Editing a nanobody against a bacterial DUF3703 domain-containing protein

Our target is a bacterial DUF3703 domain-containing protein: MNHDDGSTLTARILEELTLSDLLVESGDLNLAFHHLERAHVLGQASTYQHTRIHWRMLKIAVKQHSAREIWGQIIRIIGASTKTPFGIYPKGNTGRADVWFFKTMPIPEDLQKILAGK

Our starting binder is this nanobody, numbered sequentially along the chain: QVQLVESGGGMVQPGGSLRLSCAASGFTSSSDDESWVRRAPGKGPEWVSVIRGSSGSTSYADSVEGRFTISRDNAKNTLYLQMNSLKPEDTALYYCARLPRGGIFDTDYWGQGTQVTVSS

Here is the predicted structure of the unmutated complex.
């Protein structure tokens, strides 16, 4: 549940968040969202990171004018802030509105290495 | 409101060194995470390095590890990137970024960038 311990995992989450932010500024919203999906996989065990990532997804959804994504992200912000502290989160879930809230998903190879401490 | 201003870029020959600075103004926290990102001509952005505000631990992209060093001076509110053994592949616009630890809703801050050109 630690949200900031200087670990490699936290550094990789920050990498994805930083890339997403820069891509939003250049208007590449789909690629920016992709980086948030990667961050979500890495950070969903941390209440702070999990909720923060959904907030950023919501901001992109607003720029995209996607009512489905906006509504989905509002629900997920509530879910992340209330359920993650008790370990209730679906591993590998990308966090997109079109993925079922509790669906577990295969974790990409490069993210598996990061989660394993590499 | 935080403003970030990068400086220290320029033209240098392969094998040379540069030191980038990122001065922050406004209210900042020593617990903020700070990073360098670069964008080479015709390519998407590439993360370069991060320094963690909480622990001071550093991390680097594989392409720069061993050659670049990130550091900060909290008294001067300035982030640095020491770049040694520069290669033409390091040619890019370099941005610093600051990720506040104050809240879920805080936005990241980043500057306009400083150009680094490595060319013979």
């Amino acid at each position: 549940m630690n949200h900031d311990d200087g670990s490699t995992l936290t550094a990789r989450i920050l990498e994805e968040l930083t890339l997403s932010d820069l891509l939003v500024e250049s208007g590449d919203l789909n690629l920016a969202f992709h980086h948030l999906e990667r961050a979500h996989v890495l950070g969903q065990a941390s209440t702070y990171q999990h909720t923060r990532i959904h907030w950023r997804m919501l901001k992109i959804a607003v720029k995209q004018h996607s009512a489905r994504e906006i509504w989905g992200q509002i629900i997920r912000i509530i879910g992340a802030s209330t359920k993650t502290p008790f370990g209730i989160y679906p591993k590998g879930n990308t966090g997109r509105a079109d993925v079922w809230f509790f669906k577990t998903m295969p974790i990409p190879e490069d993210l598996q290495k990061i989660l394993a401490g590499k | 409101q935080v403003q970030l201003v990068e400086s220290g870029g320029g033209m240098v020959q392969p094998g040379g060194s540069l030191r980038l600075s990122c001065a922050a103004s406004g209210f900042t926290s020593s617990s903020d995470d700070e990073s360098w990102v670069r964008r080479a001509p015709g390519k998407g952005p590439e993360w370069v390095s991060v320094i963690r505000g909480s622990s001071g631990s550093t991390s680097y992209a594989d392409s720069v590890e061993g050659r670049f060093t990130i550091s900060r001076d909290n008294a001067k509110n300035t982030l640095y990137l020491q770049m040694n053994s520069l290669k033409p592949e390091d040619t890019a616009l370099y941005y610093c970024a600051r990720l506040p630890r104050g809240g879920i809703f805080d936005t990241d801050y980043w500057g306009q960038g400083t150009q680094v050109t490595v060319s013979s």

All structures and binding outcomes here are computed predictions, and none comes from an experiment.

1. We begin with L99D and D108K in the binder's CDR3 loop, and the predicted outcome is essentially no change. Position 99 trades packing against target L14 and L17 for a salt bridge to target R52. Position 108 escapes the like charge of target D21, but its salt bridge to target R56 becomes a meeting of positive charges. Gains and losses may cancel, and we keep the starting design.

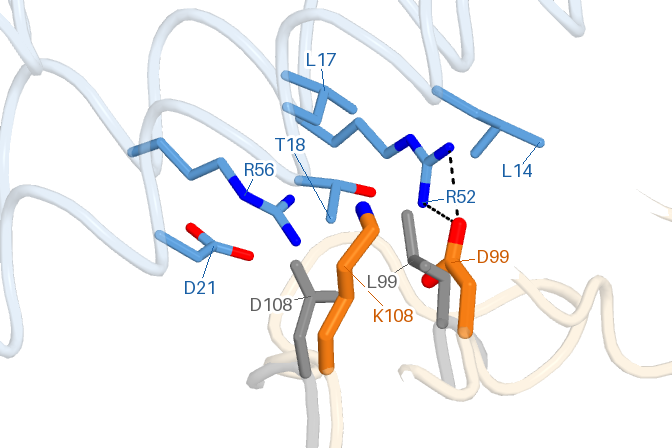
L99D and D108K near target L14, L17, D21, R52 and R56, with old side chains gray, new ones orange and target residues blue. In every panel, a dashed line is a polar contact in that particular model; only those that persist from model to model count as bonds in the text.

2. For R101K with F105M, the call is that predicted binding is about unchanged. Binder R101 only grazes target H3, D4 and Y48, and lysine finds no lasting contact. Methionine at 105 rests against target W55, as phenylalanine does. Neither edit is kept.

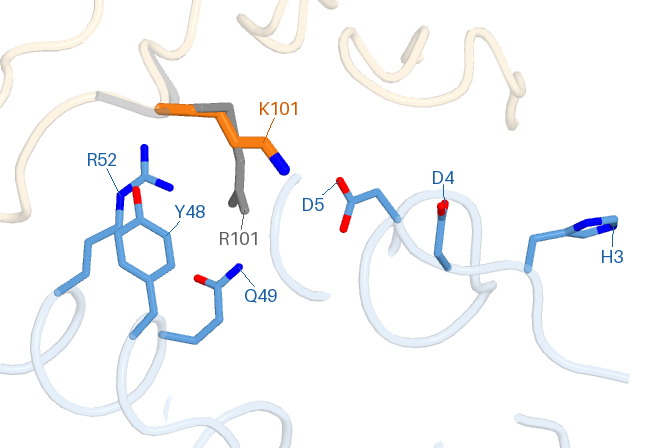
R101K beside target H3, D4 and Y48.

3. Now R52Y, in the binder's CDR2: predicted binding goes down. The arginine lies against target G6 and T10, whereas the tyrosine variant cannot be placed reliably. The arginine's long, flexible chain may suit this spot better than a rigid ring, and it stays.

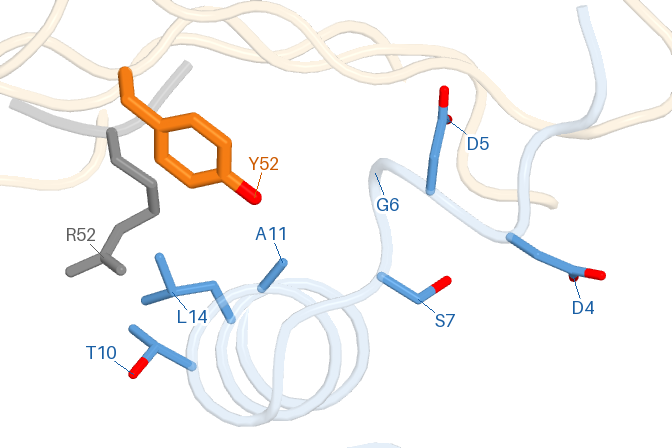
Binder edit R52Y beside target G6 and T10.

4. S54K with R101M is modelled as a probable wash. Binder position 54 goes from no stable contact to brushing target N2, and M101 settles against target D4 in place of arginine's glancing contacts. These touches near the target's N-terminus seem to add little, and we keep neither edit.

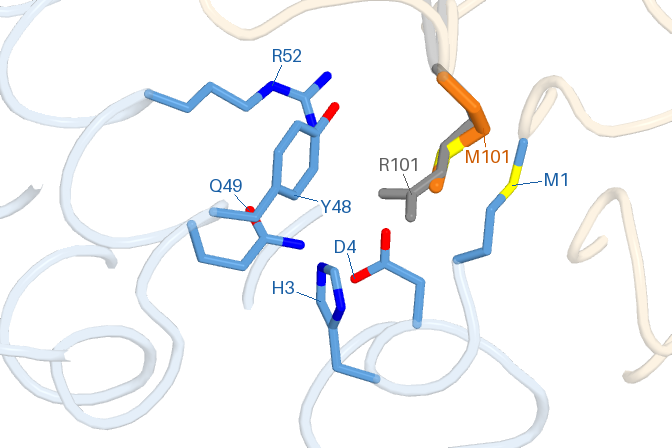
R101M among target H3, D4 and Y48.

5. The R52N and F105P variant is expected to be less able to bind. The original residues touch target G6 and T10, and target W55, respectively, but the variant has no trustworthy pose to compare. Either edit could be responsible, and both are dropped.

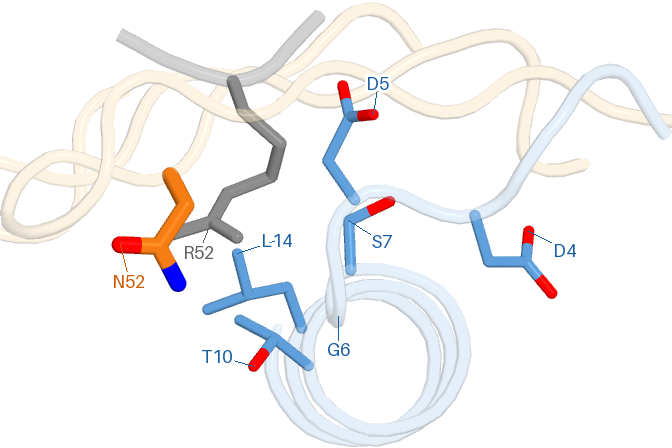
Binder edit R52N near target G6 and T10.

6. Once R101S is introduced, the nanobody becomes a tighter binder in the prediction. Arginine's faint contacts give way to a backbone hydrogen bond with target Y48, although binder L99 loses its packing against target L14. Serine plausibly lets the loop settle beside Y48. This is now the best design so far.

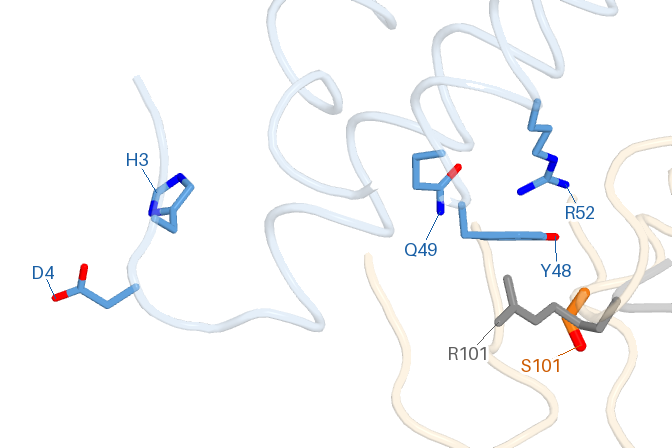
R101S with target H3, D4, Y48 and R52.

7. The predicted outcome of D33F, in CDR1, is a loss. Aspartate sits against target L14, and phenylalanine reaches target T10 as well. However, binder R52 loses T10, the backbone bond to target Y48 passes from binder S101 to G102, and binder W110 exchanges target T18 for E25. The bulky ring may unsettle the surrounding interface, so D33 stays.

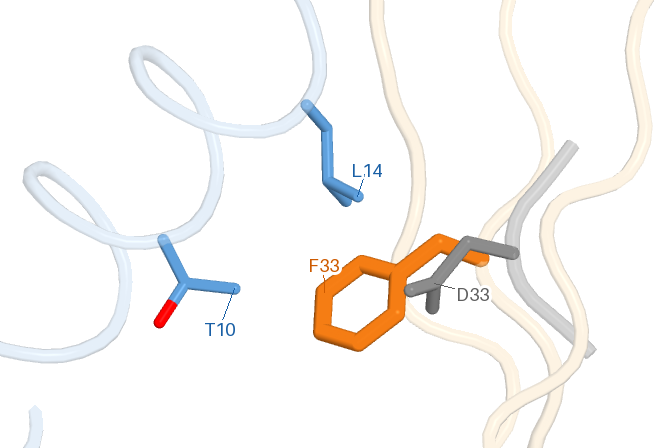
D33F against target T10 and L14.

8. For V50F with S101W, the computed call is weaker binding than the best design so far. Binder V50 touches target A11, and binder S101 makes the bond to target Y48. With two large rings in their place, the pose is uncertain. Crowding at either site is a reasonable guess, and we discard both edits.

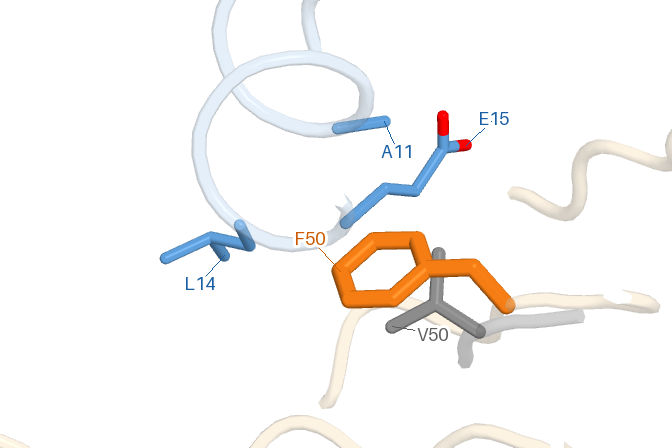
V50F facing target A11, L14 and E15.

9. Next, S57M with S101E: predicted binding stays about where it is. Methionine turns a glancing contact with target S7 into packing. Glutamate only skims target Y48, but binder G102 picks up a backbone bond there, perhaps compensating. Neither edit goes forward.

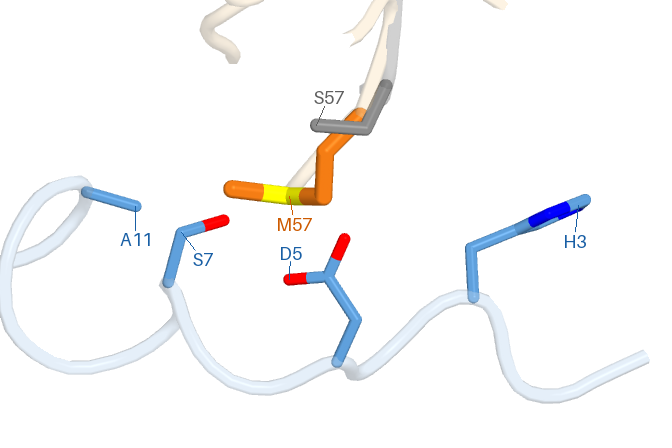
S57M near target S7 and A11.

10. G102N comes out of the prediction as a probable wash. Glycine and asparagine both make only marginal contact with target Y48, so the added amide apparently finds no partner. Glycine stays.

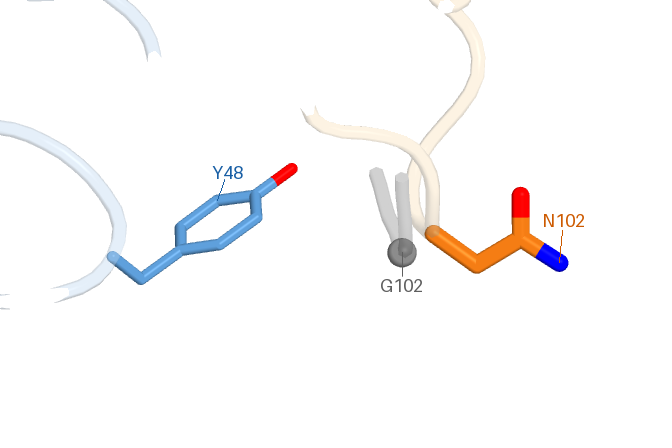
G102N next to target Y48.

11. The D108S variant is expected to be better able to bind. Aspartate pairs with target R56 but also sits near the negative target D21. Serine gives up the salt bridge and hydrogen bonds to target T18 and D21. The binder shifts, its S35 gaining a hydrogen bond to target E15 while several packing contacts rearrange. A neutral hydroxyl may suit this particular pose, and we carry D108S forward with R101S.

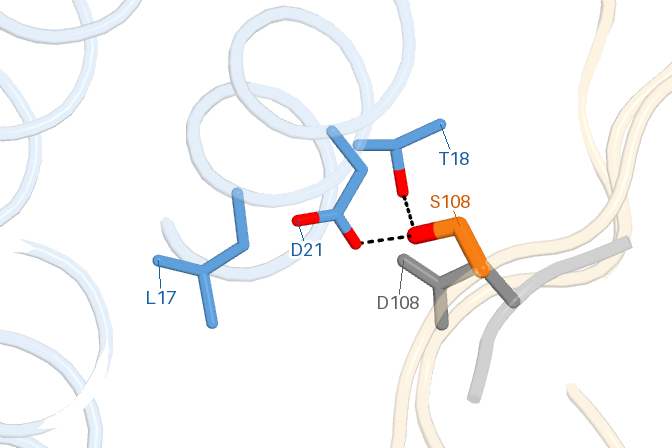
D108S by target L17, T18 and D21, with the old binder laid onto the new pose.

12. Once I104P and S108M are introduced, the modelled binding becomes tighter. Proline keeps isoleucine's contacts with target Y48, T51 and R52, though not W55, and may stiffen the loop. Methionine lies against target T18 and D21 without serine's hydrogen bonds. The pose moves again, bringing binder V37 and P45 onto target L22 and breaking the bond to target E15. We cannot divide the credit, and both edits join the best design so far.

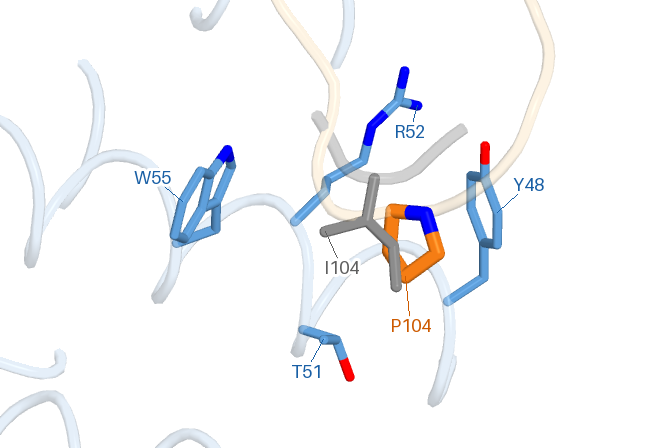
I104P against target Y48, T51, R52 and W55.

13. For P104A with F105Y, the predicted outcome is a loss. Alanine touches the same target residues as proline, while tyrosine keeps target T51 and W55 but loses I77. A looser loop could be responsible, or a hydroxyl in a nonpolar spot. We keep neither edit.

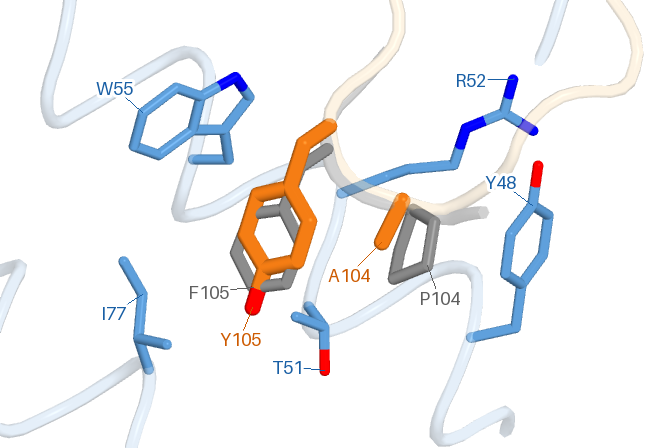
P104A and F105Y with target Y48, T51, R52, W55 and I77.

14. For G103D with M108D, the call is improved predicted binding. Position 103 loses a backbone bond to target Y48, and aspartate at 108 regains the salt bridge to target R56, despite nearby D21. Binder R39 gains a hydrogen bond to the backbone of target L22, and binder V50 and L99 meet target A11 and T18. Other contacts go, including binder D106's salt bridge to target R52. This mixed exchange does not clearly explain the gain. Both edits are kept.

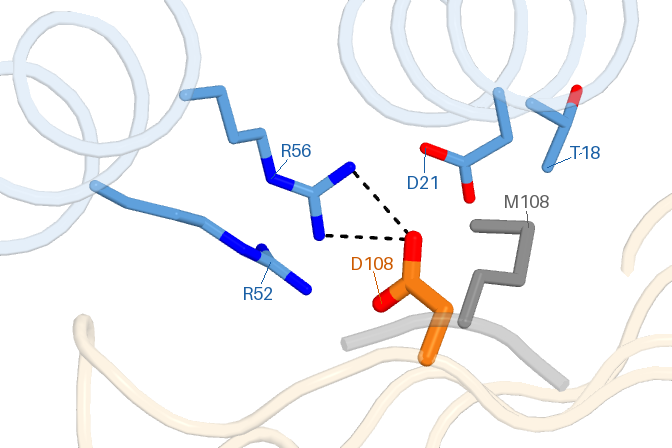
M108D among target T18, D21, R52 and R56.

15. Now S101T with P104I: predicted binding goes down sharply. Threonine loses the backbone bond to target Y48, while isoleucine touches the same residues as proline. Binder V37 and F105 also lose target T18 and T51, respectively. Both new side chains branch next to the backbone and might reshape the loop, but this round cannot separate them. Both are dropped.

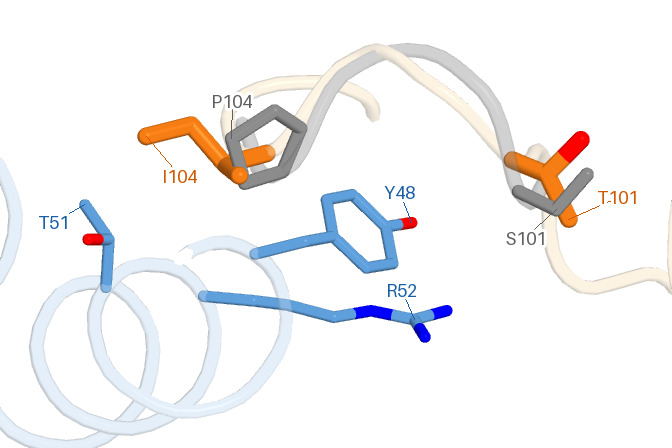
S101T and P104I beside target Y48, T51 and R52.

16. D108P is modelled as a probable impairment, and a large one. Proline rests against target D21 but cannot pair with R56. Binder D106 gains salt bridges to target R52 and R56, yet binder R39, L99 and W110 lose interactions with target L22, T18 and D21, respectively. Since serine and methionine are accommodated here in earlier rounds, proline's backbone constraint seems a likelier cause than lost charge alone. D108 stays.

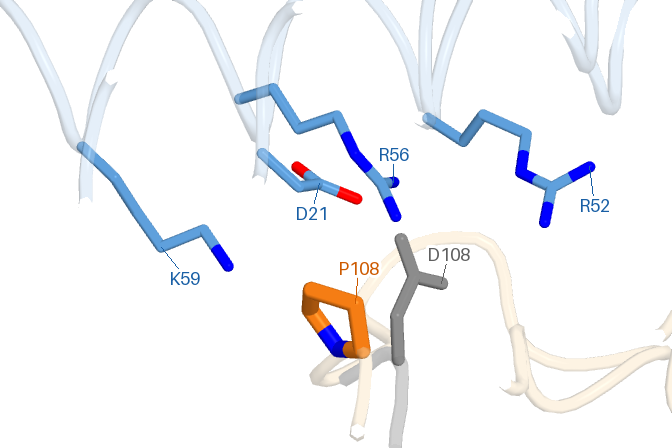
D108P near target D21, R52, R56 and K59.

The best design overall comes from round 14: QVQLVESGGGMVQPGGSLRLSCAASGFTSSSDDESWVRRAPGKGPEWVSVIRGSSGSTSYADSVEGRFTISRDNAKNTLYLQMNSLKPEDTALYYCARLPSGDPFDTDYWGQGTQVTVSS

It carries R101S, G103D and I104P, with position 108 back at aspartate. It is predicted to bind far better than the start, with a confidently modelled interface.

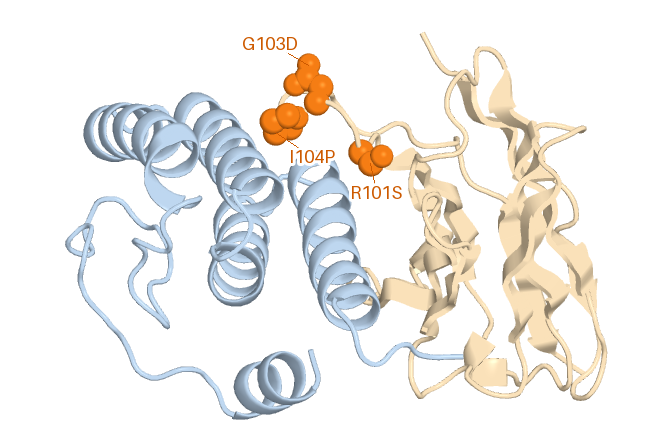
The final complex, with the target pale blue, the binder pale orange and the side chains from R101S, G103D and I104P as orange spheres.

So what does this target want? The predictions favor a nonpolar framework face, binder V37, P45, W47 and W110, over the helical target residues T18, L19, L22 and L23, with binder R39 pairing with target E25. That picture rests on contacts alone, since no round edits those positions. Toward target T10, A11 and L14, the predictions favor keeping binder R52, V50 and D33, where every variant carrying an aromatic ring fares worse.

In CDR3, they favor serine at 101 with its backbone bond to target Y48, proline at 104 against target Y48, T51 and R52, and a nonpolar side chain such as phenylalanine at 105 on target W55. Binder D103 is retained, but its own contribution is unknown. Position 108, near target D21 and R56, accepts aspartate, serine or methionine, depending on the rest of the loop. Above all, the predictions argue against proline at 108, and against pairing threonine at 101 with isoleucine at 104.